# A nanobody against a Clostridium helix-turn-helix domain

A tyrosine set in a helix, with its broad ring and polar hydroxyl, is the landmark of the site reviewed here. It belongs to the target, a helix-turn-helix domain protein from Clostridium, and the binder is a nanobody (VHH). Every structure and binding effect described here is a computational prediction, with nothing measured.

Target sequence: MKVKIARIKKGLTQTEMRKKLKEEYSVGMSPNKIVAIEKGDYTRLRYCEMIAISKALETPVQELFF

Starting nanobody: QVQLVESGGGSVQAGGSLRLSCAASGNTYSLNIMGWFRQGPGKEREGVASITISDGKAYYTDSVKGRFTISQDNAKNTIYLQMNSLKPEDTAMYFCAGPARRPYYRYRNFDPFYWGRGTQVTVSS

The predicted pose of the binder on its target:
Amino acid sequence: MKVKIARIKKGLTQTEMRKKLKEEYSVGMSPNKIVAIEKGDYTRLRYCEMIAISKALETPVQELFF
Amino acid sequence: QVQLVESGGGSVQAGGSLRLSCAASGNTYSLNIMGWFRQGPGKEREGVASITISDGKAYYTDSVKGRFTISQDNAKNTIYLQMNSLKPEDTAMYFCAGPARRPYYRYRNFDPFYWGRGTQVTVSS
């Protein structure tokens, strides 16, 4: 999954990504939601979360989610 | 609410072409990015191509680069997927999709990811 690959390329664990999202972008995200997003389940994905993930992973939204 | 309706699917022989359309209706100003996903038999849904509505910037997954082209007609609230040099592995249900964006930042609570019902593309060898 492209989100997972991008996270790994940045050298981040899921826990570190969640911390970065909360501290730098004021986006709280549960461990289960990160797992779901990395499996391509976007049913609970908010627009602000999508943007924050894109910024945290320095990867365009289109490359991550499409 | 936004409704997405795909059309243009069908059966073609390998090497052939098809053009898919996705018409958006309803509160369409909330769509910033639209694109195509596909799901083949026994496979997970995957992204294929997307376009940013405001500037037309397109992105493609590696397996379709050079063969597929995404485009838009904003006057008709429609995006297209031109699929050339089709291969049997392109056989899938193709879905139009996109995240909605509300225009007012104070109301960024829940912005669903909208999906169409899909159109079948079958490529025979």

Each step makes substitutions in the baseline, the best binder so far.

## CDR2 and CDR3

Step 1 makes Tyr59Phe in CDR2. The starting binder cannot be placed reliably on the target, so its contacts are unknown. With Tyr59Phe, it is predicted to hold the target about as firmly. Removing the hydroxyl leaves the placement uncertain, and the baseline stays.

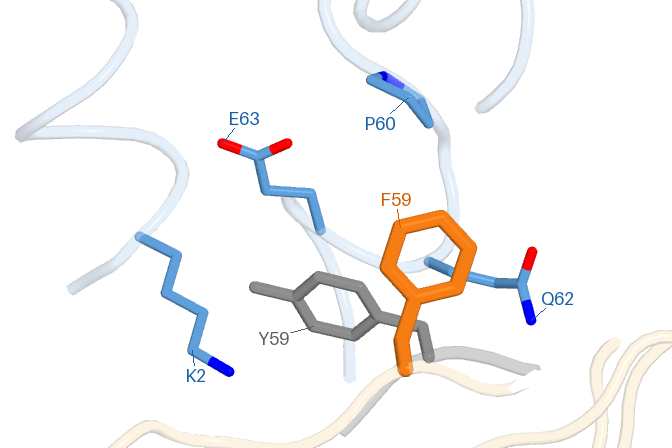
Tyr59Phe, with the old side chain gray, the new one orange, and target Lys2, Pro60, Gln62 and Glu63 blue. Dashes in these pictures mark polar contacts in a single prediction; the description keeps to bonds found in a majority of the models.

Step 2 makes Pro99Glu in CDR3, where the proline has no known partner. If we introduce it, we can expect looser binding. No dependable pose emerges, though a charge may be unwelcome here. Pro99 stays.

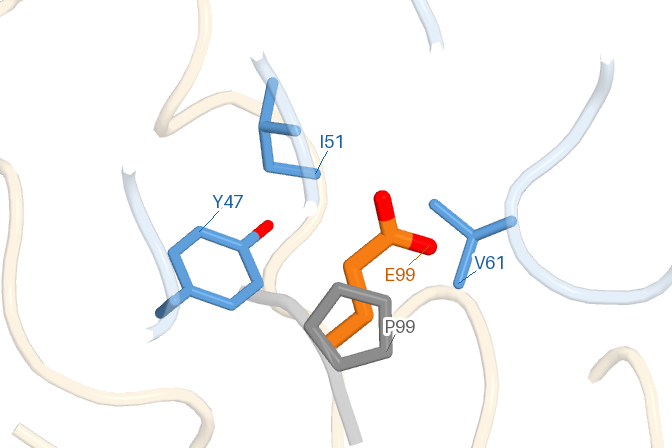
Pro99Glu with target Tyr47, Ile51 and Val61, the old binder overlaid on the new pose.

Step 3 combines Tyr59Leu/Arg101Ser/Asp111Asn, replacing a CDR2 ring and two CDR3 charges whose contacts are unknown. Against the baseline, its predicted binding is worse. The pose remains unresolved, no single substitution can be blamed, and the set is dropped.

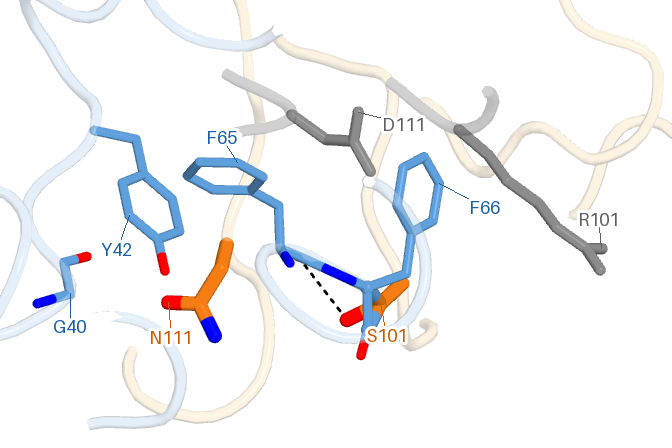
Asp111Asn and Arg101Ser with target Gly40, Tyr42, Phe65 and Phe66, the old binder overlaid on the new pose.

Step 4, Tyr59Gly, removes the same unplaced tyrosine side chain entirely. In the model, this seems unfavorable to binding and is discarded. There are no trustworthy contacts to read, but glycine may make the backbone too flexible.

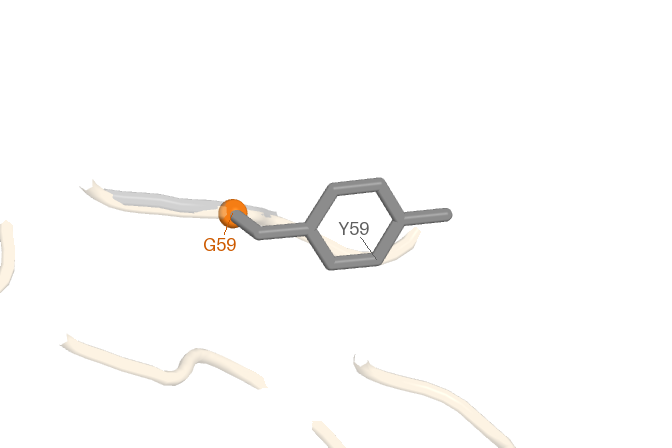
Tyr59Gly, with the old binder overlaid on the new pose.

## The end of CDR1 and the length of CDR3

Step 5, Gly35Ser, adds a small polar side chain at a CDR1 position with no assigned contacts. The variant shows a computed loss in affinity. Its placement is too uncertain to explain why, and Gly35 stays.

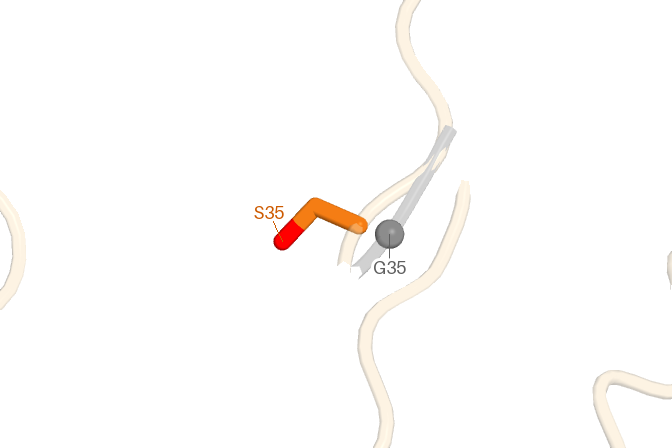
Gly35Ser, with the old binder overlaid on the new pose.

Step 6, Phe113Leu, exchanges a CDR3 ring of unknown role for a branched chain. With leucine present, the binder's hold is expected to loosen. Lost aromatic surface is a possible cause, though no reliable pose confirms it. Phe113 stays.

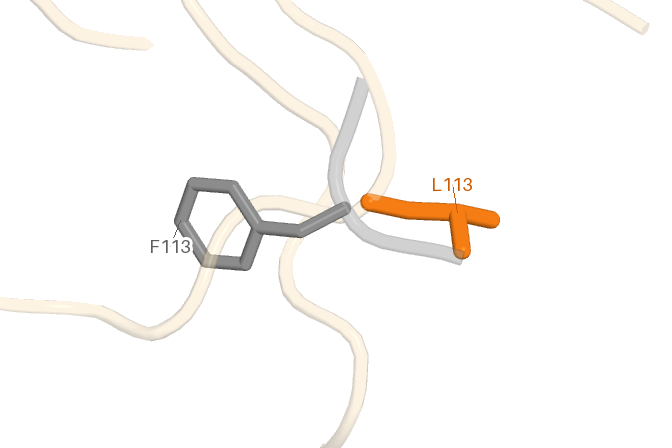
Phe113Leu, with the old binder overlaid on the new pose.

Step 7, Ala100Leu, enlarges a CDR3 residue whose partners are also undefined. With it, the modelled binder holds the target less firmly. No contacts are available to explain this, and alanine is retained.

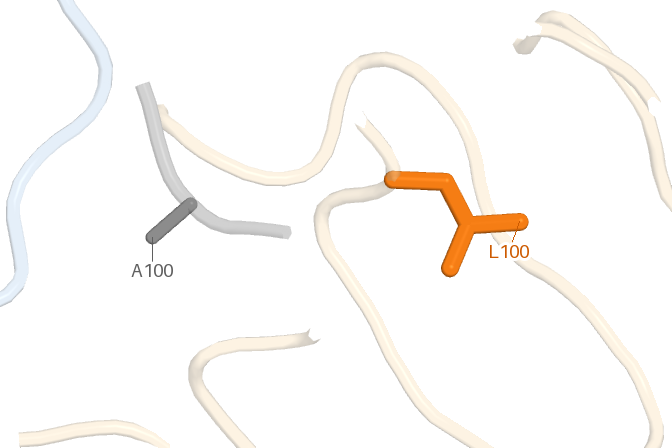
Ala100Leu, with the old binder overlaid on the new pose.

Step 8 returns to the unplaced CDR1 glycine with Gly35Ile. If we introduce it, the prediction is looser binding, again without a settled pose. Since serine and isoleucine both do worse, there may be little room for a side chain. Glycine stays.

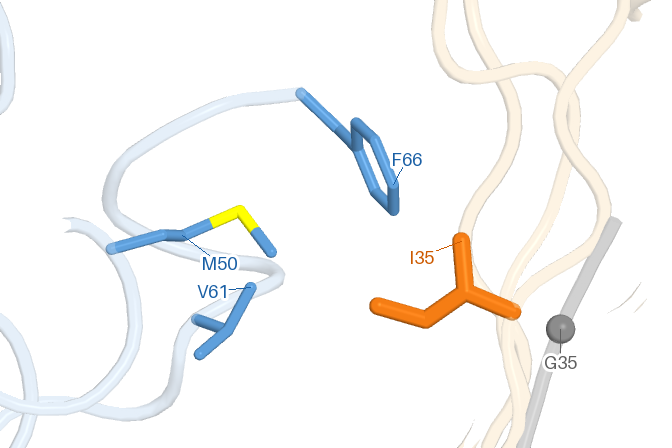
Gly35Ile with target Met50, Val61 and Phe66, the old binder overlaid on the new pose.

Step 9, Arg108Leu, replaces a CDR3 charge with no established partner. Compared with the baseline, its computed binding is worse, and it is dropped. The pose stays doubtful, but this position may prefer a polar residue.

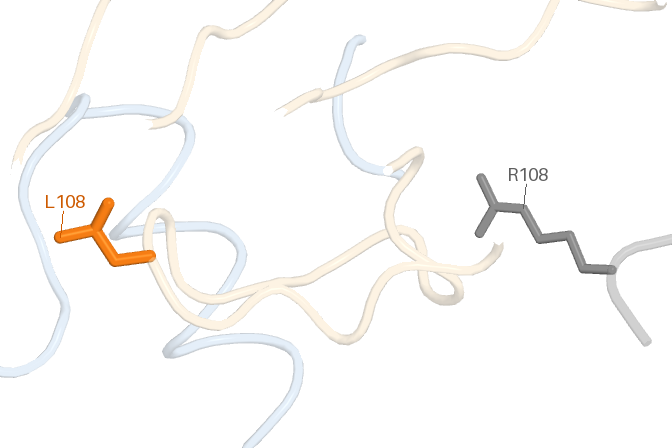
Arg108Leu, with the old binder overlaid on the new pose.

Step 10, Pro99Leu, revisits the CDR3 proline, still without known contacts. The substitution appears strongly favorable to predicted binding and becomes the baseline. The binder now takes a well-defined pose, with Leu99 against target Met50 and Phe66. Leucine probably suits this hydrophobic patch, where glutamate would bury a charge. Removing proline is evidently not enough, since glutamate does that too.

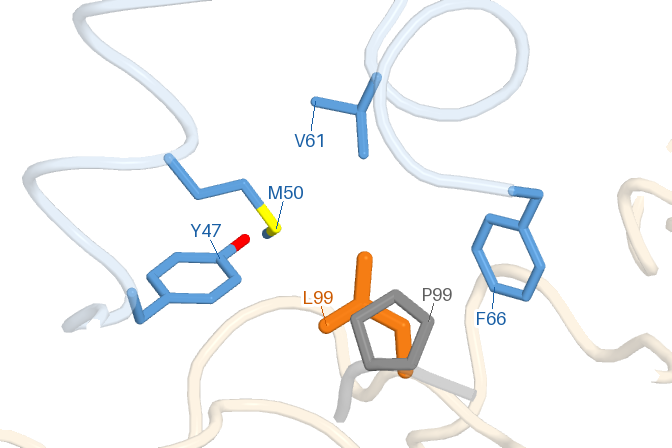
Pro99Leu with target Tyr47, Met50, Val61 and Phe66, the old binder overlaid on the new pose.

## The body of CDR3 and the flanks of CDR2

Step 11 makes Arg101Ser/Arg102Glu/Pro112Met in CDR3. Binder Arg101 has a backbone hydrogen bond to target Tyr47, which Arg102 grazes, while Pro112 rests on target Leu45, Tyr47 and Met50. The variant shows a large loss in predicted affinity and is discarded. It can no longer be placed reliably. Disturbing the loop around target Tyr47 is a plausible cause, but the substitutions cannot be separated.

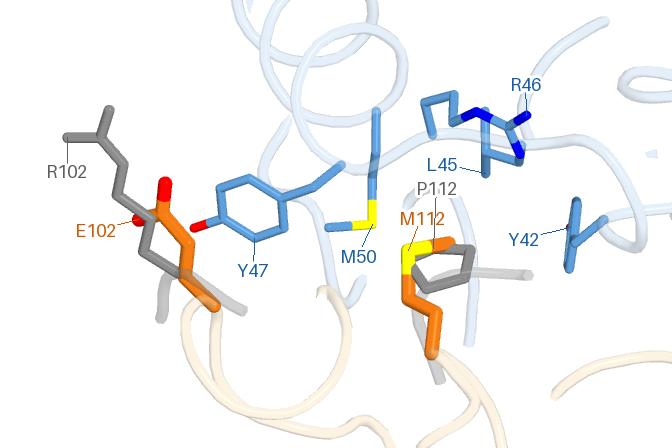
Pro112Met and Arg102Glu with target Tyr42, Leu45, Arg46, Tyr47 and Met50.

Step 12 makes Ser50Trp/Arg108Phe/Phe110Ile. In CDR2, Ser50 hydrogen-bonds to target Gln62 and lies against it and Phe66. In CDR3, Arg108 brushes target Arg46, and Phe110 leans on target Arg44 and Arg46. With this set present, the hold is predicted to loosen sharply. The defined pose disappears and the set is dropped. Tryptophan may crowd a spot suited to serine, although either other substitution could contribute.

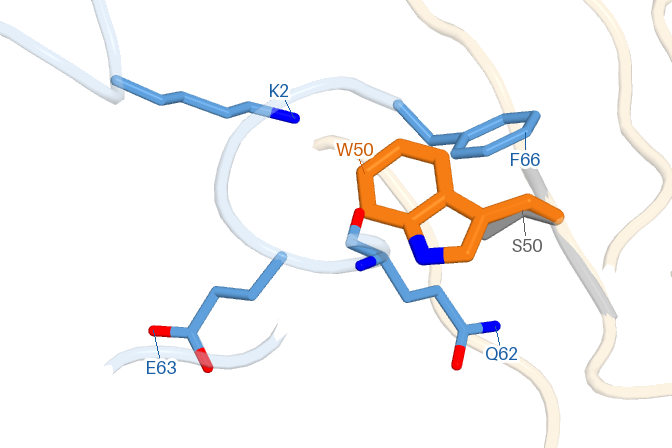
Ser50Trp with target Lys2, Gln62, Glu63 and Phe66, the variant overlaid on the earlier design's pose.

Step 13 makes Tyr59Pro/Arg102Pro/Arg108Asn. Binder Tyr59 lies against target Gln62 and Glu63, while Arg102 and Arg108 only skim target Tyr47 and Arg46, respectively. With these substitutions, the binder is predicted to hold more firmly, and all three enter the baseline.

Pro59 keeps contact with target Gln62, Pro102 settles against target Tyr47, and Asn108 grazes target Arg46 and Cys48. Binder Tyr107 and Phe110 also close onto Tyr47, with Phe110 adding a backbone-to-backbone hydrogen bond. In exchange, binder Ser50 loses its backbone bond to Gln62, Pro103 leaves Tyr47, and Phe110 leaves target Arg44. The prolines may stiffen a useful conformation, but the credit belongs to the set.

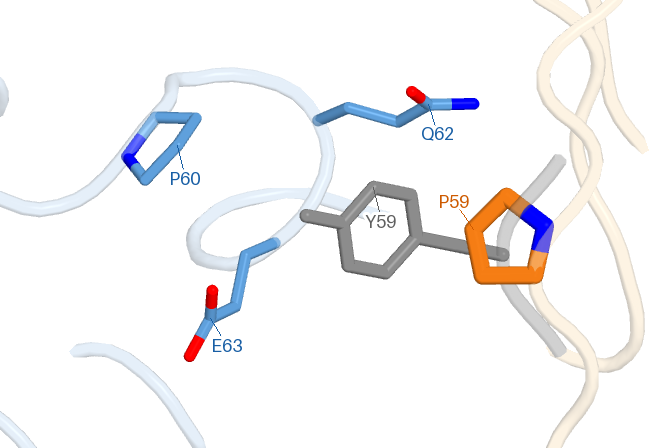
Tyr59Pro with target Pro60, Gln62 and Glu63.

Step 14, Arg101Gly, removes a CDR3 side chain resting on target Tyr47. If we introduce it, we can expect roughly steady binding. Gly101 hardly reaches Tyr47, and binder Tyr107 loses target Tyr47 and Cys48. Meanwhile binder Asn108 gains packing and a backbone bond with Cys48, and Asn109 gains a backbone bond to target Arg46. These shifts may cancel out, and Arg101 stays.

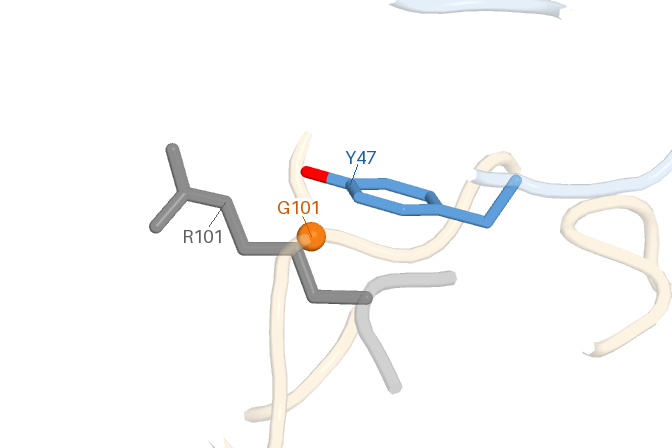
Arg101Gly with target Tyr47.

## Across the three loops

Step 15 makes Asn32Trp in CDR1, where asparagine has no consistent contact with the target. Against the baseline, its predicted binding is better, and it is carried forward. Trp32 lies on target Tyr47, Ile51 and Val61. Its large indole ring probably covers hydrophobic surface that the short, polar asparagine leaves unused.

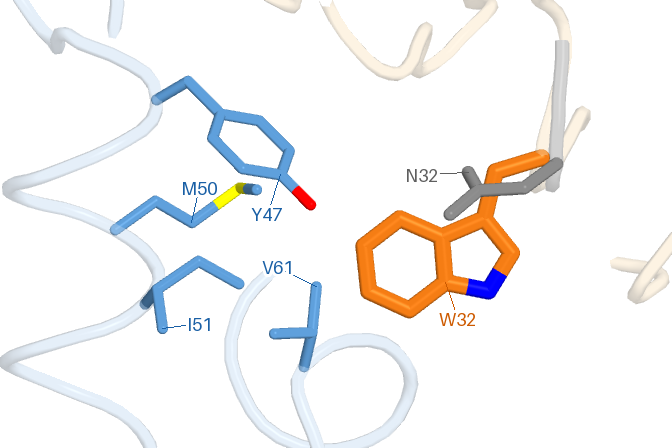
Asn32Trp with target Tyr47, Met50, Ile51 and Val61.

Step 16 makes Phe110Tyr in CDR3, where phenylalanine sits against target Tyr47 and pairs with its backbone. The substitution seems of little consequence for modelled binding. Tyrosine keeps both interactions, suggesting that the hydroxyl adds little, and Phe110 stays.

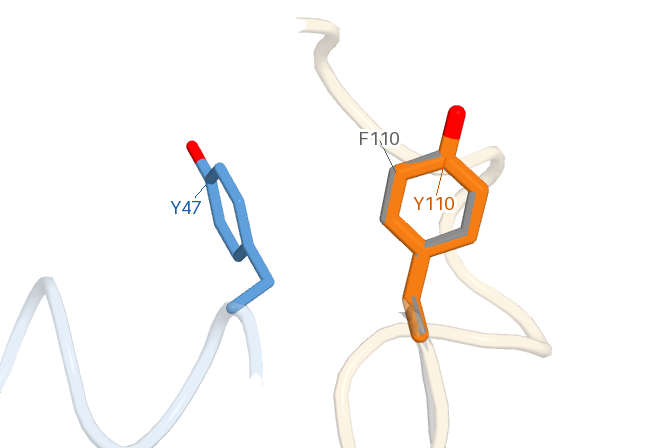
Phe110Tyr with target Tyr47.

Step 17 makes Lys57Ser in CDR2, where lysine has a backbone hydrogen bond to target Gln62. The variant shows essentially no change in computed affinity. Serine keeps the bond, presumably because it does not depend on the side chain. Lys57 stays.

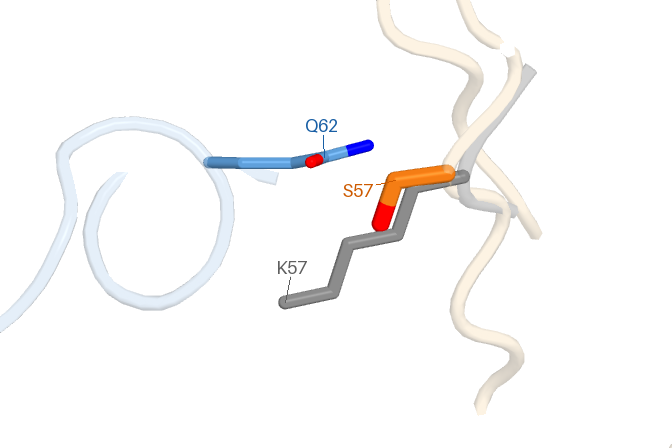
Lys57Ser with target Gln62.

## The whole interface

The best design carries Asn32Trp/Tyr59Pro/Pro99Leu/Arg102Pro/Arg108Asn. It is predicted to bind far better than the start, with a confidently modelled interface.

Final sequence: QVQLVESGGGSVQAGGSLRLSCAASGNTYSLWIMGWFRQGPGKEREGVASITISDGKAPYTDSVKGRFTISQDNAKNTIYLQMNSLKPEDTAMYFCAGLARPPYYRYNNFDPFYWGRGTQVTVSS

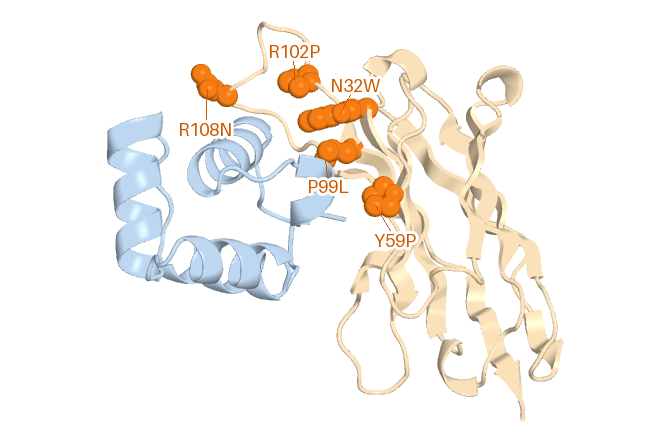
The final complex, with the target pale blue, the binder pale orange, and side chains that differ from the start as orange spheres.

The predictions favor hydrophobic cover for the target's nonpolar surface. The clearest evidence is for leucine at binder position 99, against target Met50 and Phe66, and tryptophan at 32, against target Tyr47, Ile51 and Val61. Binder Ile33, Phe37 and Phe113 also meet Phe66, with Phe113 extending to target Tyr42, Leu45 and Phe65.

Around target Tyr47, the favored arrangement uses binder Pro102, Tyr107, Pro112 and either phenylalanine or tyrosine at 110, with its backbone pairing. Target Gln62 takes hydrogen bonds from the binder's small polar Ser50 and Thr52 and the backbone at 57, with Pro59 alongside. Binder Asn109 bonds to target Arg46, and framework Arg45 to the backbone of target Gly40.

In the binder, serine at 57 and glycine at 101 appear tolerated. Results from before the pose is defined argue against glutamate at 99, side chains at 35, glycine at 59, and leucine at 100, 108 or 113. The predictions also counsel caution over bulk at binder position 50 or replacing Pro112, though that evidence comes only from combined substitutions.